# Changes to a nanobody against a DUF3343 domain protein

The target is a DUF3343 domain-containing protein from Ruminococcus.

Target sequence: MMYYGVILLKKYILLNSVSSALKSKEILDKHNIKCSVERTPKNNIARSCGYSLLVLGDVDKAKDILLKNKISVLGIVNR

Starting nanobody, numbered sequentially along the chain: QVQLQESGGGLVEAGGSLRLSCLGSGLTSRLYYMGWFRQAPGKEREFVASINLDSGITNYADSVKGRFTISRDNAKNTVYLQMSSLKPEDTAVYYCAGLLSLDHQVWGQGTQVTVSS

All complexes here are computer models, and every binding outcome is predicted from them rather than measured.

## G to W at position 35

With G to W at position 35, predicted binding drops sharply. The binder's G35, in CDR1, just grazes the target's I45, and the mutant cannot be placed reliably on the target. There is probably no room for an indole here. The starting design remains the baseline.

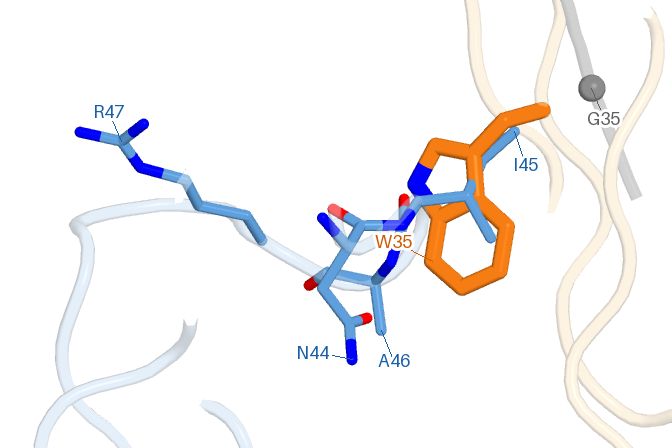
G to W at position 35 near target N44 to R47, overlaid on the earlier pose, with the old side chain gray, the new one orange and target residues blue. Each close-up shows one of several predicted models, with close polar atoms joined by dashes; the text counts only contacts that most of the models share.

## D to N at position 103

Placed in the baseline, D to N at position 103 leaves predicted binding about where it was. This CDR3 aspartate forms a salt bridge with the target's R79, whereas the neutral amide only brushes target Y12 and P41. The charge pair seems dispensable, but the baseline keeps D103.

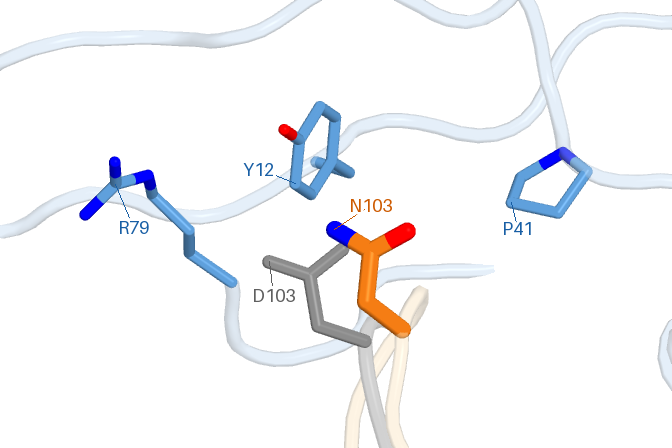
D to N at position 103, with target Y12, P41 and R79.

## Y to L at position 32

The mutant with Y to L at position 32 is predicted to bind about as well as the baseline. In CDR1, Y32 lies against target V77 and N78 and hydrogen-bonds to N78; leucine makes no lasting contact. The binder's W107 picks up target N43, though other packing slips. Tyrosine stays, but looks inessential.

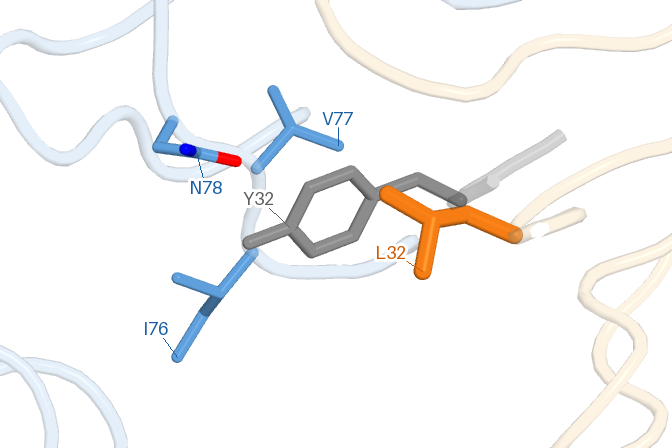
Y to L at position 32, with target I76, V77 and N78.

## L to E at position 102

I read L to E at position 102 as a loss for predicted binding. This CDR3 leucine rests against target Y12 and V77 while its backbone hydrogen-bonds to target N44 and N78. Glutamate yields no dependable model, plausibly because a charge is costly to bury between those side chains.

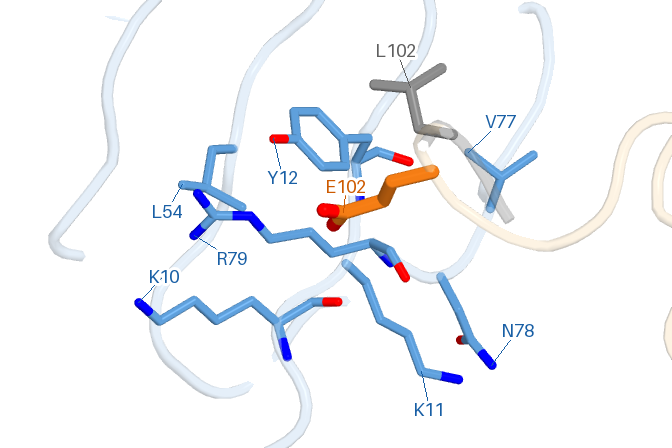
L to E at position 102, overlaid on the earlier pose, near target Y12, V77 and N78.

## G to V at position 35

The takeaway for G to V at position 35 is that predicted binding deteriorates. Glycine's faint contact with target I45 gives way to an uncertain docking. Even valine appears too large, either for the approaching target or for the nanobody's own packing.

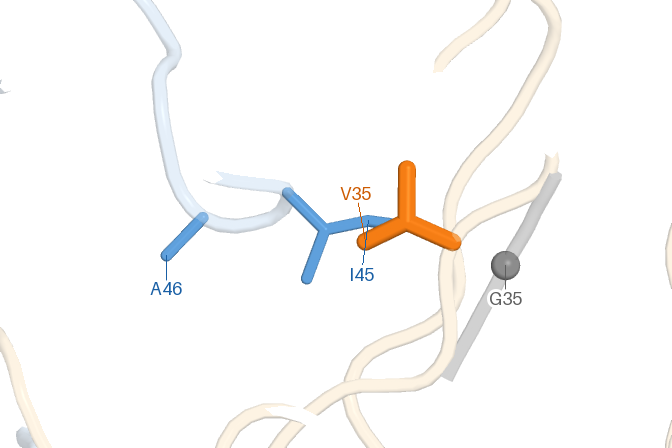
G to V at position 35, overlaid on the earlier pose, with target I45 and A46.

## Y to I at position 33

With Y to I at position 33, predicted binding stays put. The CDR1 tyrosine spans target L14, I45, A46 and V77, while isoleucine reaches only I45 and A46. New contacts elsewhere may compensate, including a hydrogen bond from binder N52 to the backbone of target L74. The baseline is unchanged.

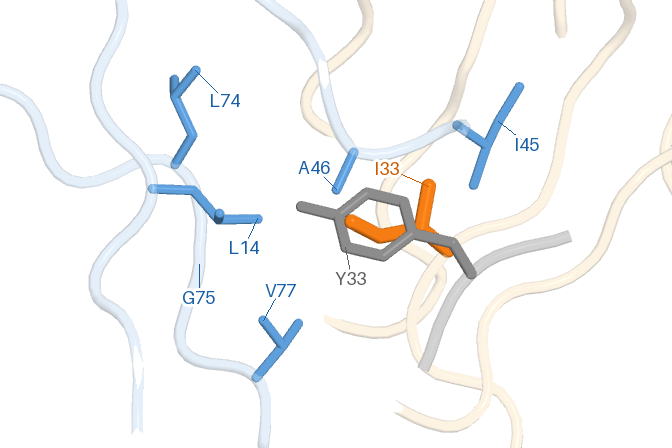
Y to I at position 33, with target L14, I45, A46 and V77.

## Y to F at position 33, Q to L at position 105

Together, Y to F at position 33 and Q to L at position 105 shift predicted binding very unfavorably. No convincing complex emerges. The binder's ring loses its hydroxyl, and CDR3 loses the Q105 amide that hydrogen-bonds to the target backbone at N43 and I45. I suspect the amide, but the pairing prevents assigning blame.

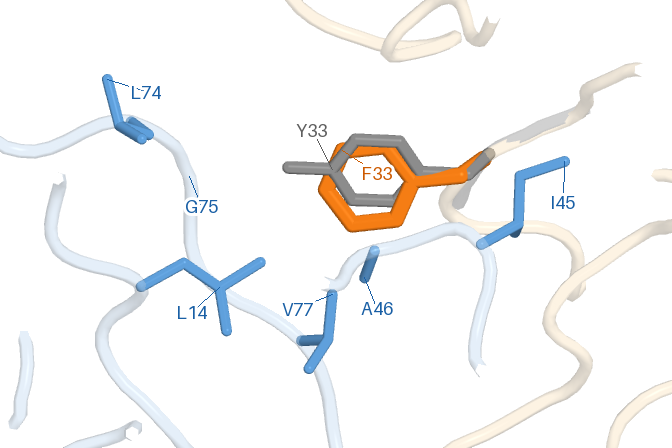
Y to F at position 33, overlaid on the earlier pose, near target L14, I45 and V77.

## G to L at position 35, S to I at position 50

The mutant with G to L at position 35 and S to I at position 50 is a much weaker binder by prediction. Both original residues touch target I45, with CDR2's S50 in firmer contact. Enlarging both leaves the binding mode unresolved. Crowding would fit the earlier results at 35, though isoleucine's share is unknown.

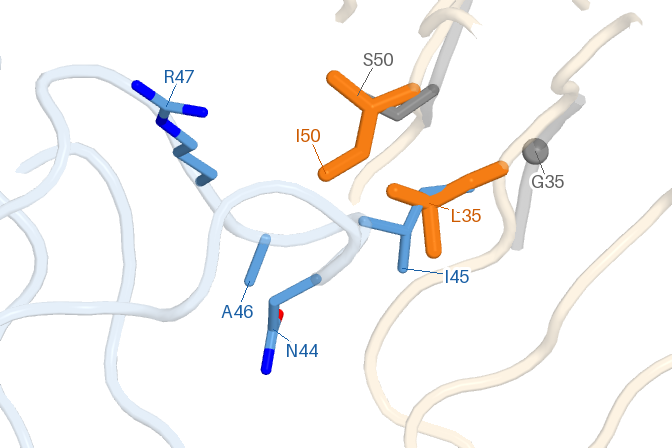
S to I at position 50 and G to L at position 35, overlaid on the earlier pose, with target N44 to R47.

## N to H at position 59, L to Q at position 102

To my eye, N to H at position 59 with L to Q at position 102 is a large predicted loss. CDR2's N59 only skims target R47 and S48, whereas L102 sits firmly against target Y12 and V77. The mutant finds no trustworthy placement. A polar side chain at 102 may again be responsible, but histidine cannot be cleared.

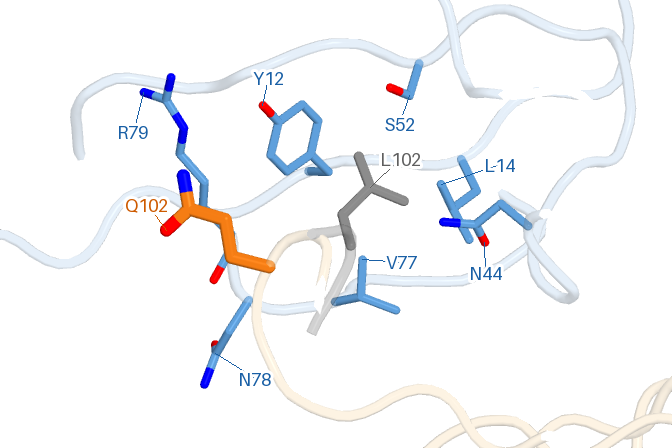
L to Q at position 102, overlaid on the earlier pose, near target Y12, L14 and V77.

## Y to D at position 33, L to G at position 99

For Y to D at position 33 with L to G at position 99, the prediction is that binding deteriorates. Binder Y33 and CDR3's L99 both press against target I45. The mutant docks ambiguously, perhaps because a carboxylate and a glycine together strip away that nonpolar cover.

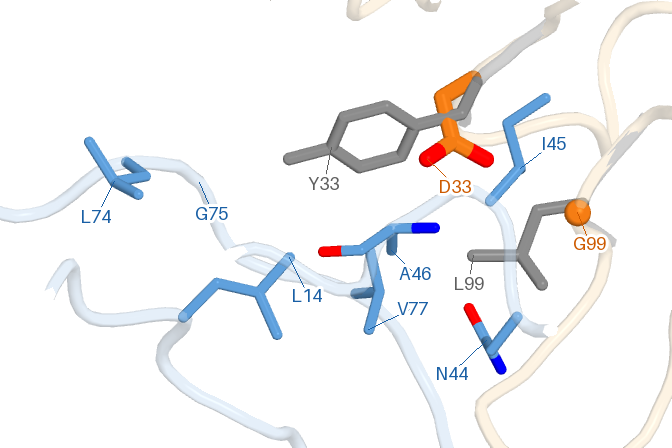
Y to D at position 33 and L to G at position 99, overlaid on the earlier pose, near target I45, A46 and V77.

## N to R at position 59

With N to R at position 59, predicted binding goes up. Where asparagine hardly reaches the target, arginine hydrogen-bonds to the backbone of target R47 and leans on S48. Its length probably bridges the gap. Binder W107 also meets target N43. This mutant becomes the baseline.

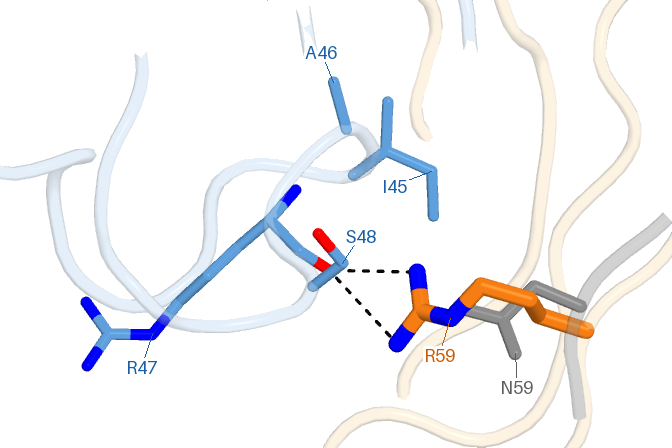
N to R at position 59, with target R47 and S48.

## L to F at position 102

Introduced into that baseline, L to F at position 102 shifts predicted binding very favorably. Phenylalanine keeps leucine's backbone hydrogen bonds and its contacts with target Y12 and V77, and adds target L14, T40, P41 and S52. It seems to fill a pocket that leucine only partly occupies. Binder L99 eases off target I45. F102 joins R59 in the baseline.

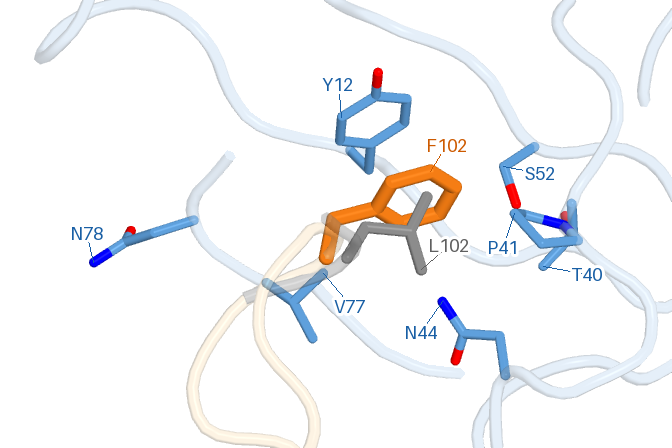
L to F at position 102, with target Y12, T40, P41, S52 and V77.

## Y to R at position 32, S to R at position 50

The mutant with Y to R at position 32 and S to R at position 50 is predicted to be weaker than the baseline. Binder R50 gains hydrogen bonds to target S48 and the backbone of I45 and R47. However, R32 keeps only target V77, losing N78, while binder Y33 releases target I45 and R59 releases S48. The new bonds apparently cannot offset the disruption, and neither arginine is kept.

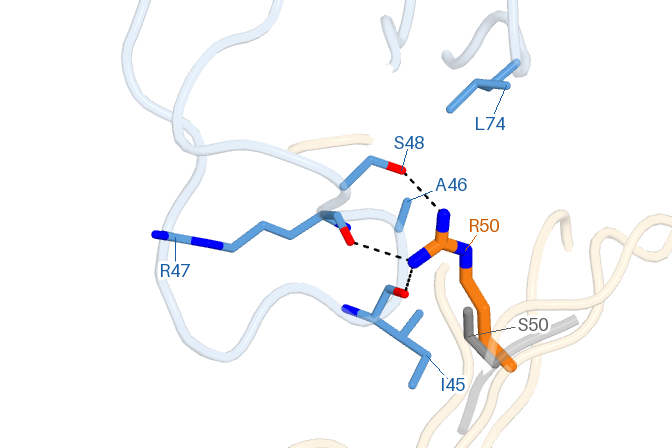
S to R at position 50, with target I45, A46, R47 and S48.

## Y to V at position 33

I see Y to V at position 33 as a major loss for predicted binding. Tyrosine covers target L14, I45, A46 and V77, and valine gives no reliable complex. It may simply be too short, although isoleucine was tolerated in an earlier baseline and the contacts do not explain so steep a difference.

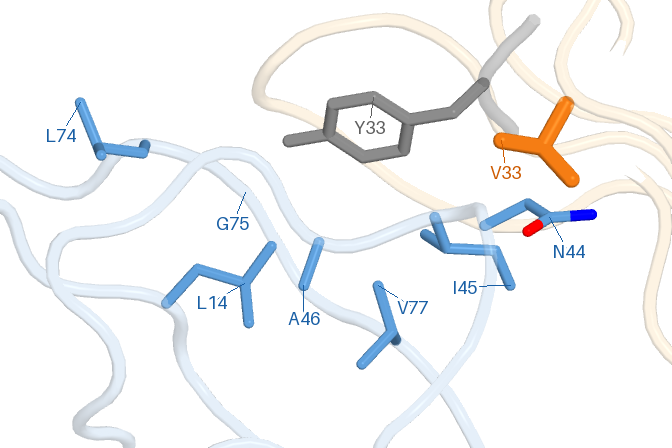
Y to V at position 33, with target L14, I45, A46 and V77.

## N to W at position 52

The upshot of N to W at position 52 is that predicted binding deteriorates. In CDR2, tryptophan preserves asparagine's hydrogen bond to the target L74 backbone and spreads over L14, A46, L74, G75 and V77. Meanwhile, binder Y33 surrenders target L14 and V77 and hydrogen-bonds to the I45 backbone instead. Some of the new packing may merely replace old packing, but the contacts alone do not explain the decline.

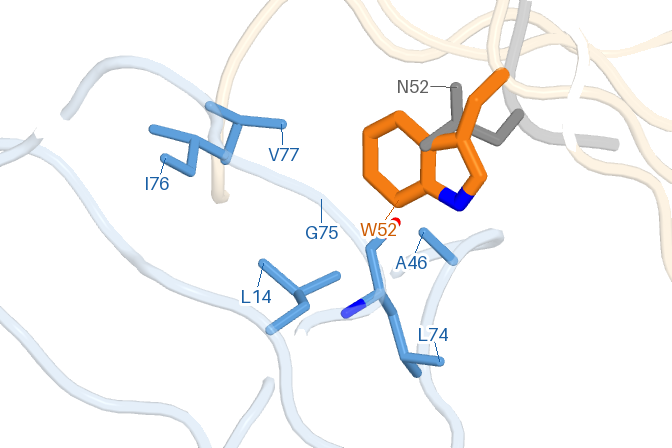
N to W at position 52, with target L14, A46, L74, G75 and V77.

## N to L at position 52

With N to L at position 52, predicted binding falls steeply. The mutant has no well-defined position on the target. Unlike asparagine and tryptophan, leucine has no side-chain donor for the target L74 backbone, which may be why it fares worse than either.

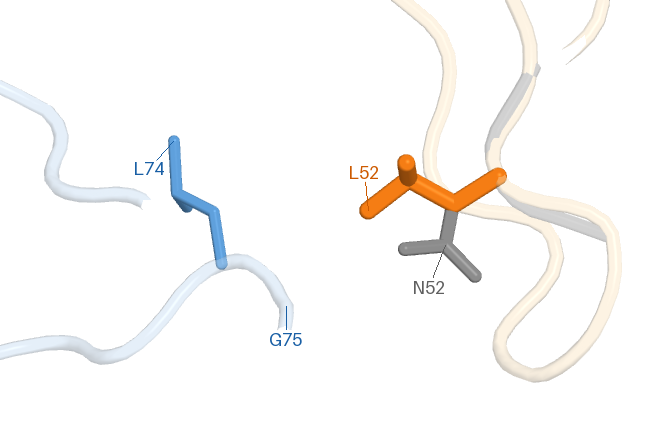
N to L at position 52, overlaid on the earlier pose, with target L74 and G75.

## L to E at position 99

Placed in the baseline, L to E at position 99 shifts predicted binding very unfavorably. By now, L99 only lightly touches target N44, I45, A46 and V77, yet glutamate leaves no credible docking. Even a loose contact probably cannot accept a charge among such nonpolar neighbors.

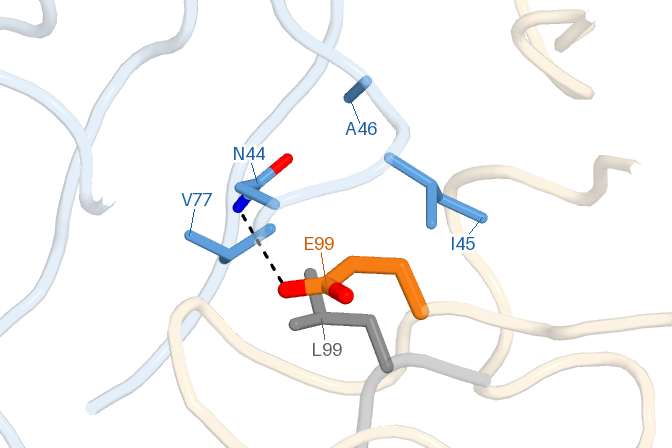
L to E at position 99, with target N44, I45, A46 and V77.

## N to W at position 52, D to Y at position 103

The mutant with N to W at position 52 and D to Y at position 103 is predicted to be stronger than the baseline. W52 makes the same contacts as before, again displacing binder Y33. Y103 trades the salt bridge for packing against target Y12, P41 and R79, plus a hydrogen bond to Y12. Since tryptophan alone loses ground, tyrosine evidently turns the result, though it is never tested without tryptophan. Both changes are kept.

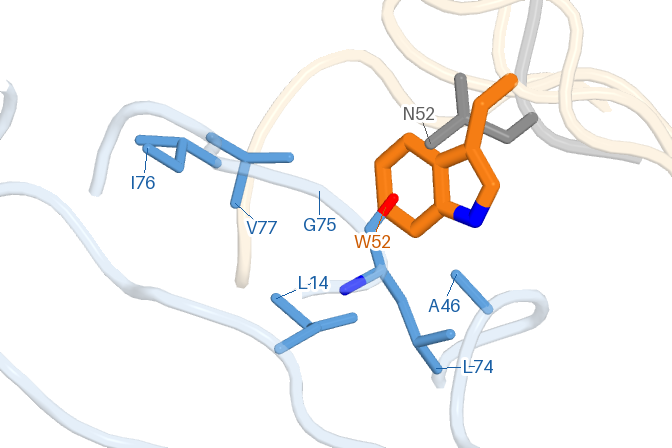
N to W at position 52, with target L14, A46, L74, G75 and V77.

## What this target wants

That last mutant is the best overall, carrying W52, R59, F102 and Y103. It has a confidently modeled interface and is predicted to bind far better than the starting nanobody.

Final sequence: QVQLQESGGGLVEAGGSLRLSCLGSGLTSRLYYMGWFRQAPGKEREFVASIWLDSGITRYADSVKGRFTISRDNAKNTVYLQMSSLKPEDTAVYYCAGLLSFYHQVWGQGTQVTVSS

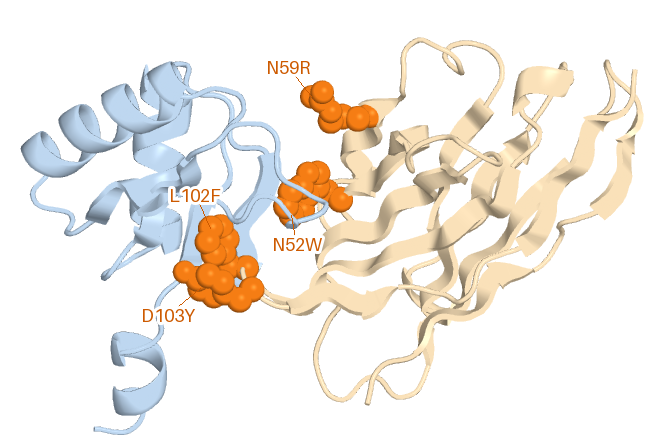
The final complex, with the target pale blue, the binder pale orange and the changed side chains as orange spheres.

The predictions favor, above all, phenylalanine at binder position 102, filling the pocket around target Y12, L14 and V77 while its backbone bonds to N44 and N78. Next door at 103, tyrosine against target Y12 and R79 is preferred to a salt bridge, at least alongside W52.

The other anchor is target I45, surrounded by binder Y33, F37, A97, L99, Q105 and W107. Here the models favor a sizable hydrophobic residue at 33, leucine at 99 and glycine at 35. Hydrogen-bond donors facing the target backbone appear useful at 52 and possibly 105. Arginine at 59 helps when introduced, though its contacts are not evident in the final model.

The predictions argue against bulk at 35, charge at 99, charged or polar side chains at 102, valine at 33 and leucine at 52. They also caution against adding contacts that merely displace a neighbor's.